# Shaping a nanobody against a RelE family toxin

Our target is a RelE family toxin from a type II toxin-antitoxin system of Desulfovibrionaceae. The site is a mostly helical face, bordered by strand and loop residues, that mixes hydrophobic and charged side chains.

Here is the target: MAARHWKVRFSNKAAKQAGKLPQHIRDSLLTLATDMELSGPMQPSWRNFSKMRNKRGEYYHCHLNGGKPRYVAVWTVADNTVRIIEVIYAGSHENADYRRLD

And here is our starting nanobody: QVQLQESGGGLVQPGGSLRLSCAASGFTIDDFYTRWYRQAPGEEREFVAFISDRGDRINYADSVKGRFTISRDNGKNTLYLQMNSLKPEDTAVYFCVANSFYYPSSWGQGTQVTVSS

Backbone model:
Amino acid sequence: MAARHWKVRFSNKAAKQAGKLPQHIRDSLLTLATDMELSGPMQPSWRNFSKMRNKRGEYYHCHLNGGKPRYVAVWTVADNTVRIIEVIYAGSHENADYRRLD
Amino acid sequence: QVQLQESGGGLVQPGGSLRLSCAASGFTIDDFYTRWYRQAPGEEREFVAFISDRGDRINYADSVKGRFTISRDNGKNTLYLQMNSLKPEDTAVYFCVANSFYYPSSWGQGTQVTVSS
């Protein structure tokens, strides 16, 4: 049977951010985390999914909802060898600065 | 140790009902997002149902809406899936899952449901 292929963790900052989100956004974020456990960091079925690069490396993002305020999640591959994904931001689109994310 | 254990699977005729249980041990489900997935032979794992940590948000896959009911009893540390009007297409191994922002997710080992005449 298929087993989970990736581990997903939240940075301390992202976990704290997630705790402040509206409940339906928290539900979506955990659904995203489970999708990443099953199929990895590429999540093209999620709204506005993109793979981007900054001076610290590659990162991924998607929108968690279609309405306003707009919420986003940002994640990285923390260790490709042991397949660890880290969510590094979960919050409003307005406050996201991908160039400064942990 | 931290564990989820499914039970309640079995062989049932079309139109019949089963109630699956998922008992947690080594942790409490109170702050966990919990879900059921299923996997038929040769198929990818498919979402079935979700219930939030507080029990107030519930979603189902379209294929089971109106027939399946997810619930949880935090006092018994257990997640449930009531399956009614079962069809051969529902034949699969059913898994429960618990995850959170602070702790690694936990998956059960699965329980077989077979719907056949």

We number sequentially along each chain, without an antibody numbering scheme. All structures are computed, and each effect comes from comparing predicted interfaces rather than from measurement. Every mutant is compared with the parent sequence, the best design so far, and replacements always refer to the binder.

## 1. p.Ser52Gln

We begin in CDR2, where Ser52 just brushes the target's Gln23 and Asp27. With glutamine, the modelled interaction gets weaker. No reliable pose emerges, perhaps because a longer side chain lacks room.

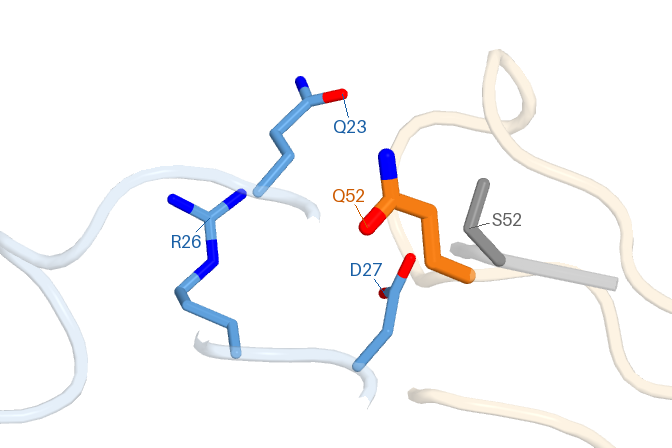
Here is p.Ser52Gln near the target's Gln23, Arg26 and Asp27, with the old side chain gray, the new one orange and target residues blue. The close-ups each come from a single predicted structure, whose polar contacts are dashed; the text goes by what most predictions agree on, which may be fewer bonds.

## 2. p.Arg57Ser

Arg57, also in CDR2, lies against the target's His24 and Asp27, forming a salt bridge with the latter. Predicted affinity holds about steady, and we keep the parent sequence. Serine hydrogen-bonds to Asp27, so the salt bridge seems dispensable. Elsewhere, binder Arg35 gains contact with target Leu30, while binder Asp56 loses its hydrogen bond to target Gln23.

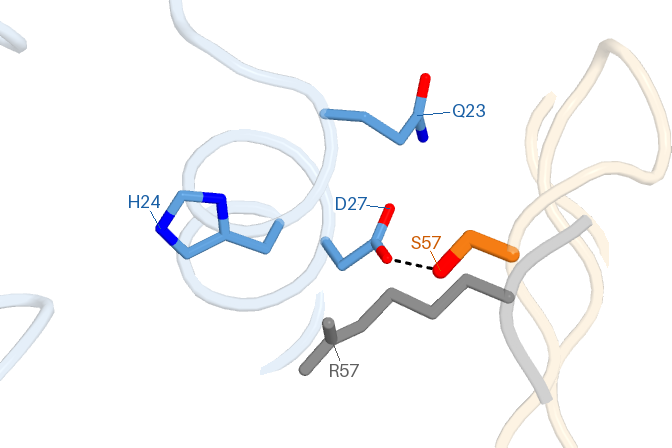
We see p.Arg57Ser with the target's Gln23, His24 and Asp27.

## 3. p.Ser52Lys

Now lysine replaces the serine that grazes the target's Gln23 and Asp27. The modelled interface deteriorates, and its geometry becomes uncertain. A positive charge might complement Asp27, but as with glutamine, length may be the obstacle.

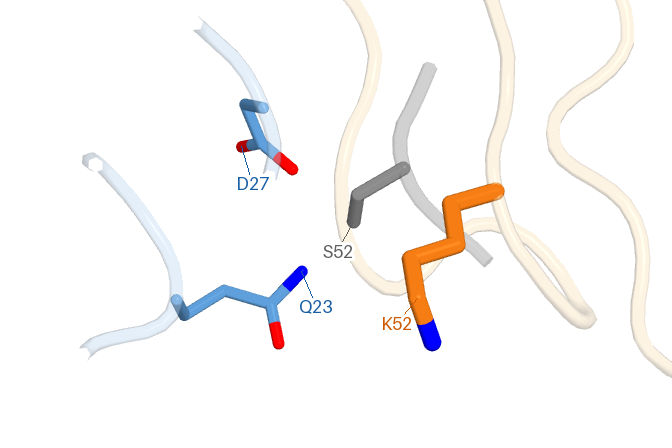
This is p.Ser52Lys beside the target's Gln23 and Asp27.

## 4. p.Ser52Asn/p.Asn99Tyr

Here we change both the lightly contacting Ser52 and CDR3's Asn99, which rests on target Leu30 and hydrogen-bonds to its backbone and to target Thr34. Predicted affinity falls, with no dependable pose. Both side chains grow, so crowding is plausible, but we cannot separate their effects.

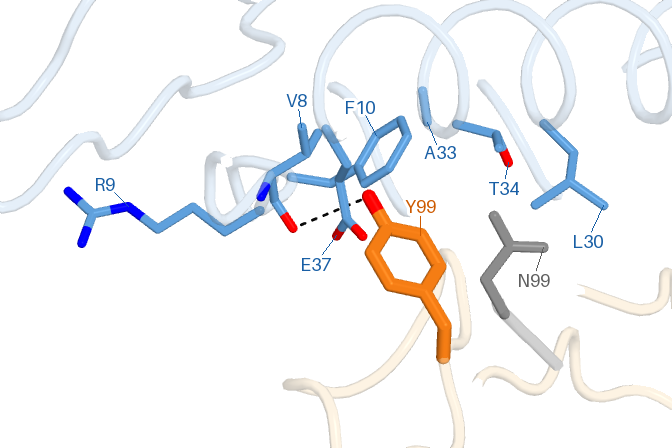
The view shows p.Asn99Tyr with target residues including Leu30, Thr34 and Glu37.

## 5. p.Pro104Glu

Pro104 in CDR3 has no consistent contact with the target. With glutamate, the modelled interaction gets stronger, and this mutant becomes the parent sequence. Glu104 lies against the target's strand residue Lys7 and forms a salt bridge, probably adding an anchor beside the helical face.

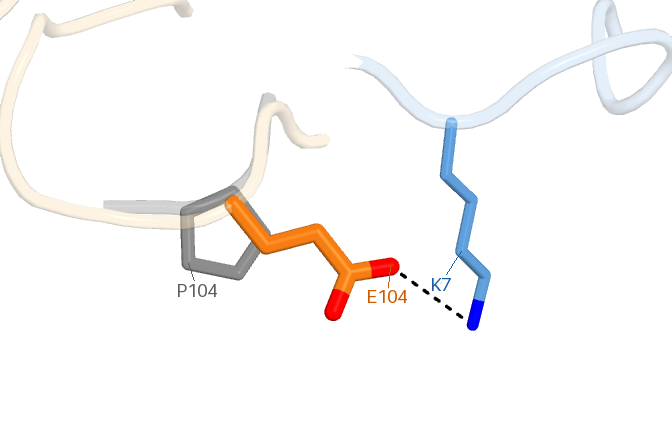
Here p.Pro104Glu appears with the target's Lys7.

## 6. p.Tyr102Leu

Tyr102 in CDR3 rests on the target's Ala15. Leucine makes the modelled interaction weaker. It hardly reaches Ala15, and binder Tyr33 loses contact with target Asp27. A broad ring may cover this small helical residue better than a branched chain can.

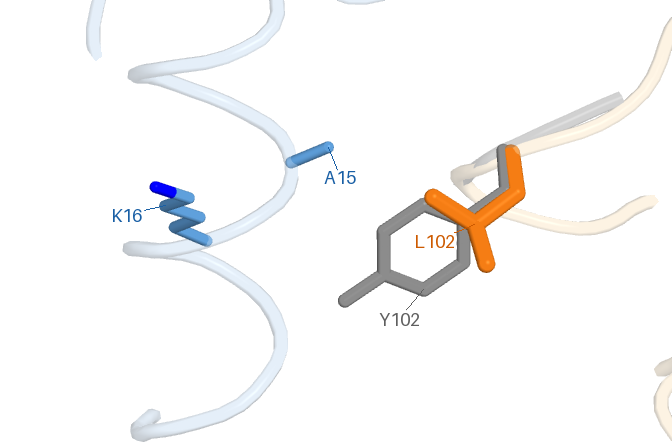
We see p.Tyr102Leu near the target's Ala15 and Lys16.

## 7. p.Glu104Ala

Next, alanine replaces the glutamate paired with the target's Lys7. Predicted affinity falls. Ala104 makes no lasting contact, and a new one between binder Arg45 and target Leu38 does not compensate. This suggests that the earlier gain came from glutamate itself, beyond simply removing proline.

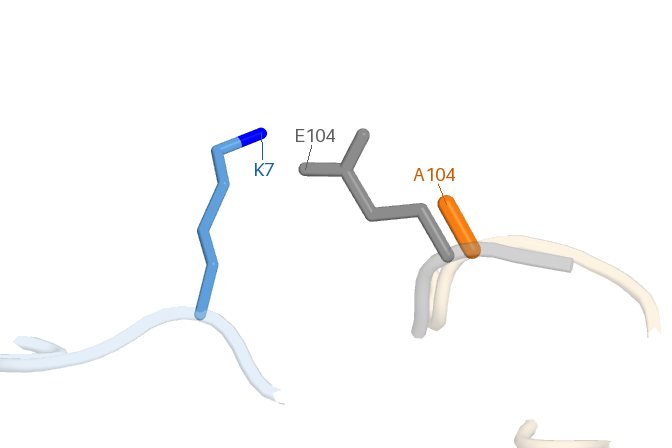
This is p.Glu104Ala opposite the target's Lys7.

## 8. p.Phe101Ala

Phe101 in CDR3 nestles among the target's Phe10, Ala15, Ala18, Arg26, Leu29 and Leu30. The modelled interface deteriorates sharply, and the nanobody has no convincing placement. A methyl group presumably cannot fill this largely hydrophobic pocket.

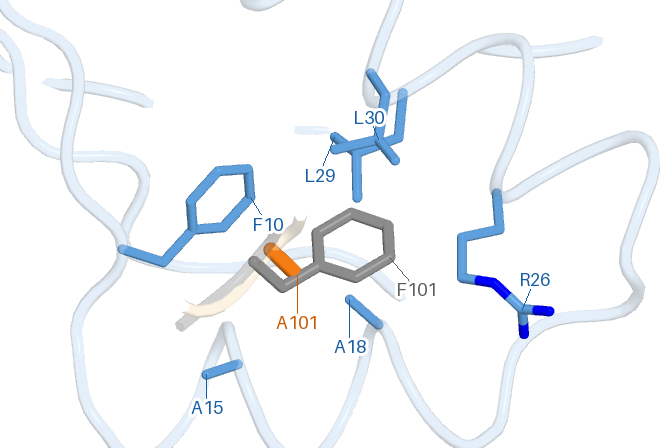
The target's Phe10, Ala15, Ala18, Arg26, Leu29 and Leu30 surround p.Phe101Ala.

## 9. p.Arg57Ser/p.Asn99Leu

In the current parent sequence, Arg57 touches the target's Gln23 and His24 and salt-bridges to Asp27, while Asn99 touches Leu30 and hydrogen-bonds to target Thr34. Predicted affinity rises greatly, and we carry both replacements forward.

Ser57 rests on Gln23 and Leu99 on Leu30. Binder Arg35 gains a hydrogen bond to Asp27's backbone, and binder Glu104 a salt bridge to target Arg4, while binder Tyr33 and Tyr37 lose contact with Asp27 and target Leu38, respectively. Leucine against leucine is a plausible hydrophobic gain, and Ser57 alone was neutral earlier. But we have not seen Leu99 alone, so the credit belongs to the pair.

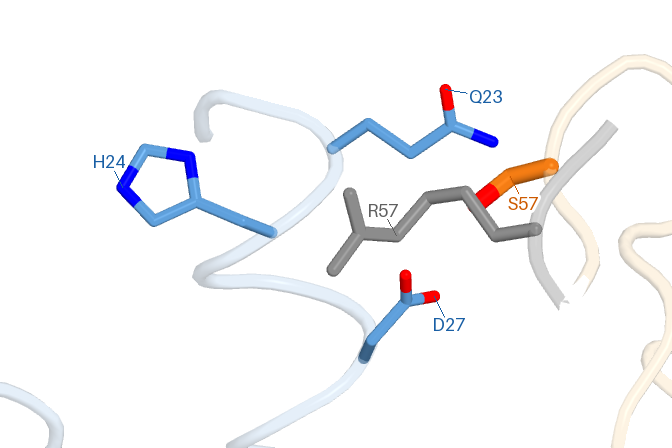
Here is p.Arg57Ser with the target's Gln23, His24 and Asp27.

## 10. p.Tyr33Leu/p.Phe101Tyr

Tyr33 in CDR1 hydrogen-bonds to the target's Arg26 and touches Leu30, while Phe101 fills its pocket. Changing both leaves the modelled interaction much weaker, without a trustworthy pose. Leucine cannot make that hydrogen bond, and tyrosine may bury a hydroxyl among nonpolar groups. Either could be responsible.

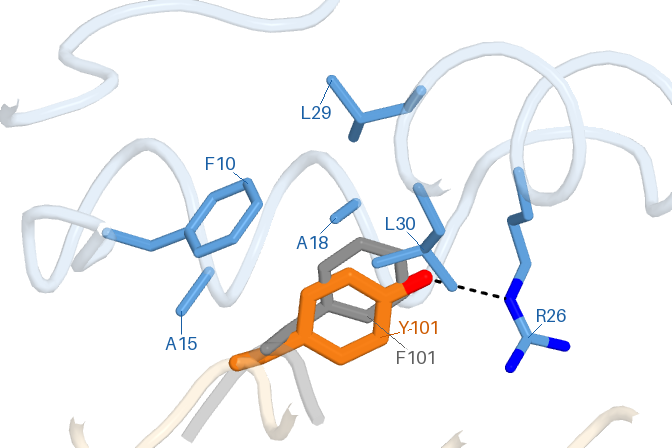
We see p.Phe101Tyr among the target's Phe10, Ala15, Ala18, Arg26, Leu29 and Leu30.

## 11. p.Ser105Arg

Ser105 in CDR3 hydrogen-bonds to the target's Arg4 and Glu37. With arginine, predicted affinity falls steeply, and no clear pose remains. Although it could pair with Glu37, arginine may be too large here, or be repelled by Arg4.

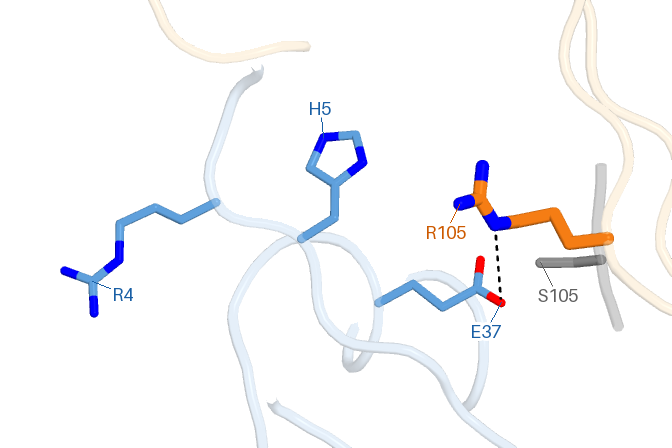
This is p.Ser105Arg near the target's Arg4, His5 and Glu37.

## 12. p.Thr34Leu/p.Ser100Asn

The binder's own Thr34, in CDR1, makes no regular target contact, and CDR3's Ser100 only skims target Phe10. The modelled interface deteriorates markedly, leaving the pose unresolved. Contacts do not explain this, though either replacement might disturb the nanobody's loops.

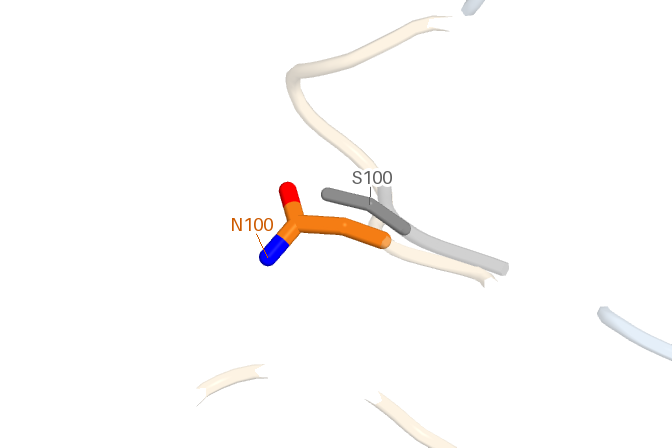
Here is p.Ser100Asn, with no target residue close enough to draw.

## 13. p.Asp56Leu

Asp56 in CDR2 hydrogen-bonds to the target's Gln23. The modelled interaction gets far weaker with leucine, which finds no stable partner. Mutant 2 lost that bond at no apparent cost, so aspartate may also support the loop's shape.

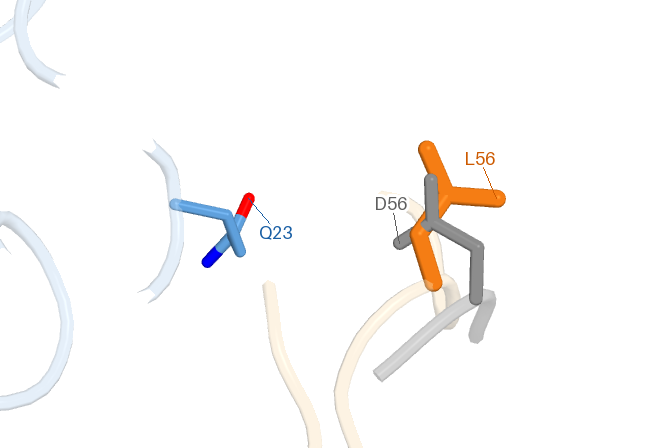
We see p.Asp56Leu beside the target's Gln23.

## 14. p.Leu99Tyr

Leu99 sits against the target's Leu30. With tyrosine, predicted affinity falls a long way, and the placement becomes unreliable. This time Tyr99 is the only change, suggesting that its ring is too bulky for a space that accepts asparagine or leucine.

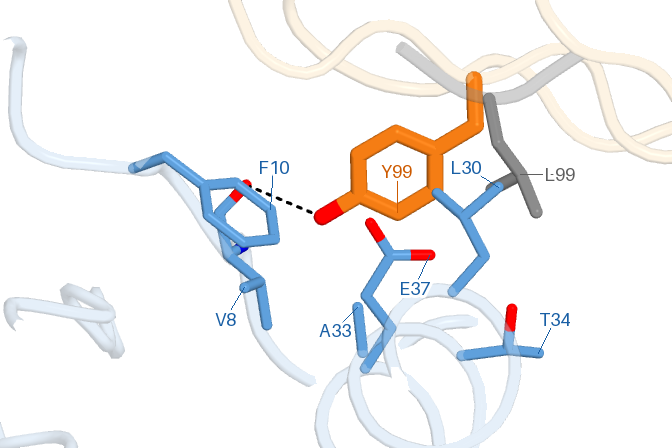
The view shows p.Leu99Tyr with target residues including Leu30, Ala33 and Thr34.

## 15. p.Phe50His

Phe50 in CDR2 leans on the target's Asp27. With histidine, the modelled interface improves, giving us a new parent sequence. His50 hydrogen-bonds to Asp27, although binder Ser105 loses a hydrogen bond to target Arg4. A polar ring probably suits the carboxylate better than a nonpolar one.

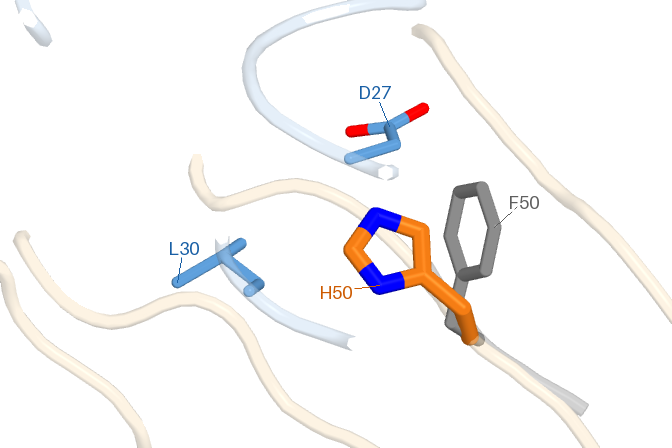
This is p.Phe50His with the target's Asp27 and Leu30.

## 16. p.Glu104Ile

We return to Glu104 and its salt bridge with the target's Lys7. Isoleucine makes the modelled interaction much weaker. It merely grazes target Val8 and Arg9, and as with alanine, the missing charge is a likely cause.

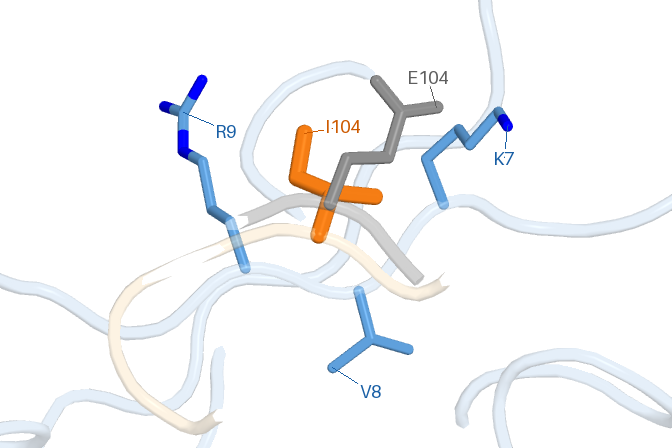
Here is p.Glu104Ile near the target's Lys7, Val8 and Arg9.

## 17. p.Ser105Ala

Ser105 now hydrogen-bonds to the target's Glu37. Predicted affinity falls when we remove its hydroxyl. Ala105 bonds to target Arg4 through its backbone but loses Glu37, so this position seems to want a side chain both small and polar.

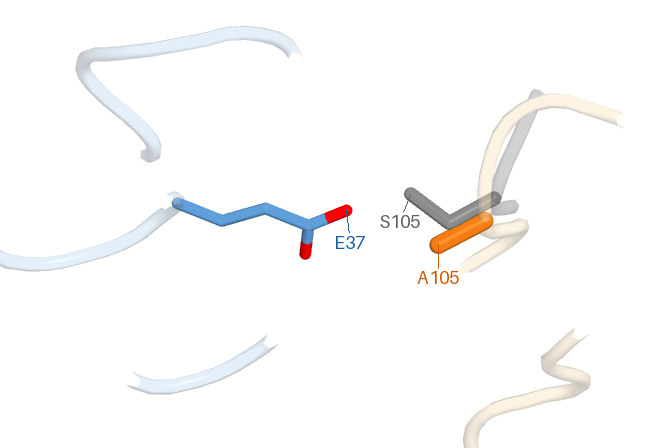
We see p.Ser105Ala opposite the target's Glu37.

## 18. p.Arg35Tyr

Arg35 in CDR1 lies along the target's Leu30 and Thr31, hydrogen-bonding to Thr31 and to Asp27's backbone. The modelled interface deteriorates substantially. Tyrosine keeps Leu30 and bonds to Thr31's backbone, and binder Tyr33 gains a hydrogen bond to target Gln23, but the link from position 35 to Asp27 disappears. A rigid ring probably cannot follow the helix as arginine does.

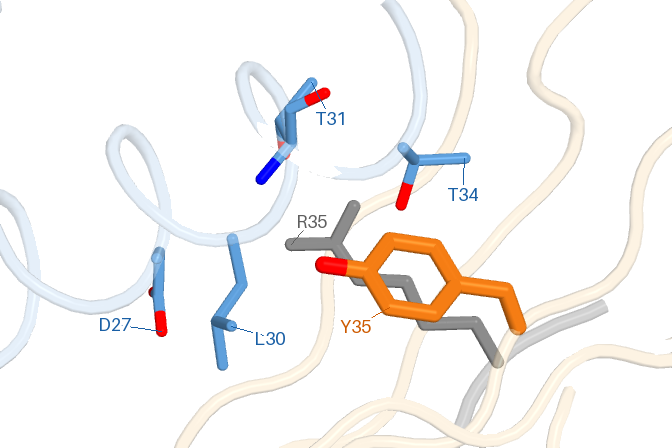
This is p.Arg35Tyr with the target's Asp27, Leu30, Thr31 and Thr34.

## 19. p.Leu99Lys/p.Ser100Thr

Leu99 touches the target's Leu30 and Thr34, while Ser100 brushes Phe10. Together, these replacements make predicted affinity fall sharply. Yet Lys99 keeps both contacts, adding a hydrogen bond to Thr34 and a salt bridge to target Glu37, and Thr100 still brushes Phe10. The contacts do not account for the loss. Burying lysine's charge may be costly, or threonine may strain the loop.

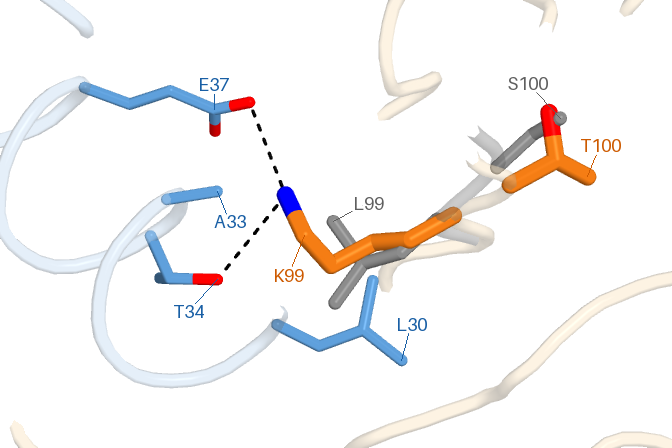
Here is p.Leu99Lys/p.Ser100Thr near the target's Leu30, Ala33, Thr34 and Glu37.

## What this target wants

Our best design is mutant 15, carrying p.Phe50His/p.Arg57Ser/p.Asn99Leu/p.Pro104Glu. Its interface is confidently predicted, and its modelled interaction is far stronger than the starting one.

Its sequence is: QVQLQESGGGLVQPGGSLRLSCAASGFTIDDFYTRWYRQAPGEEREFVAHISDRGDSINYADSVKGRFTISRDNGKNTLYLQMNSLKPEDTAVYFCVALSFYYESSWGQGTQVTVSS

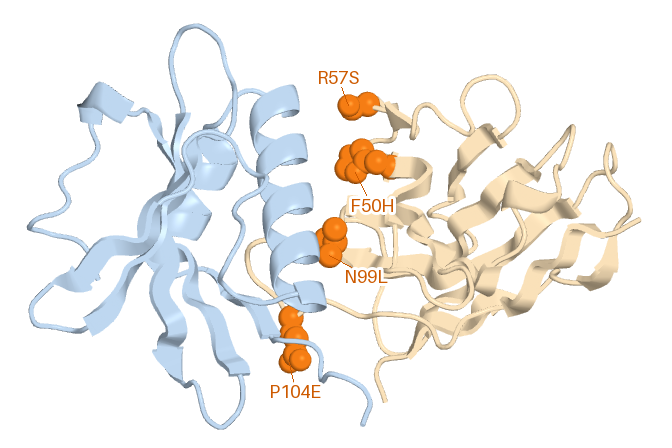
The whole final complex shows the target in pale blue, the binder in pale orange and side chains that differ from the start as orange spheres.

The predictions favor a hydrophobic core from CDR3: Phe101 in the pocket by the target's Phe10 and Leu29, Tyr102 over Ala15, and Leu99, introduced together with Ser57, against Leu30 and Thr34.

Around that core, they favor well-matched polar partners. The binder's Glu104 pairs with target Lys7, Ser105 with Glu37, and His50 and Ser57 with Asp27, while Arg35 follows the target helix and Tyr33 meets Arg26.

They also favor keeping the binder's Ser52 and Asp56, and argue against tyrosine at binder positions 35 and 99, alanine at 101, nonpolar residues at 104, and arginine or alanine at 105. Every mutant altering Ser100 has lower predicted affinity too, though each carries another replacement. And extra contacts alone do not guarantee a better modelled interface.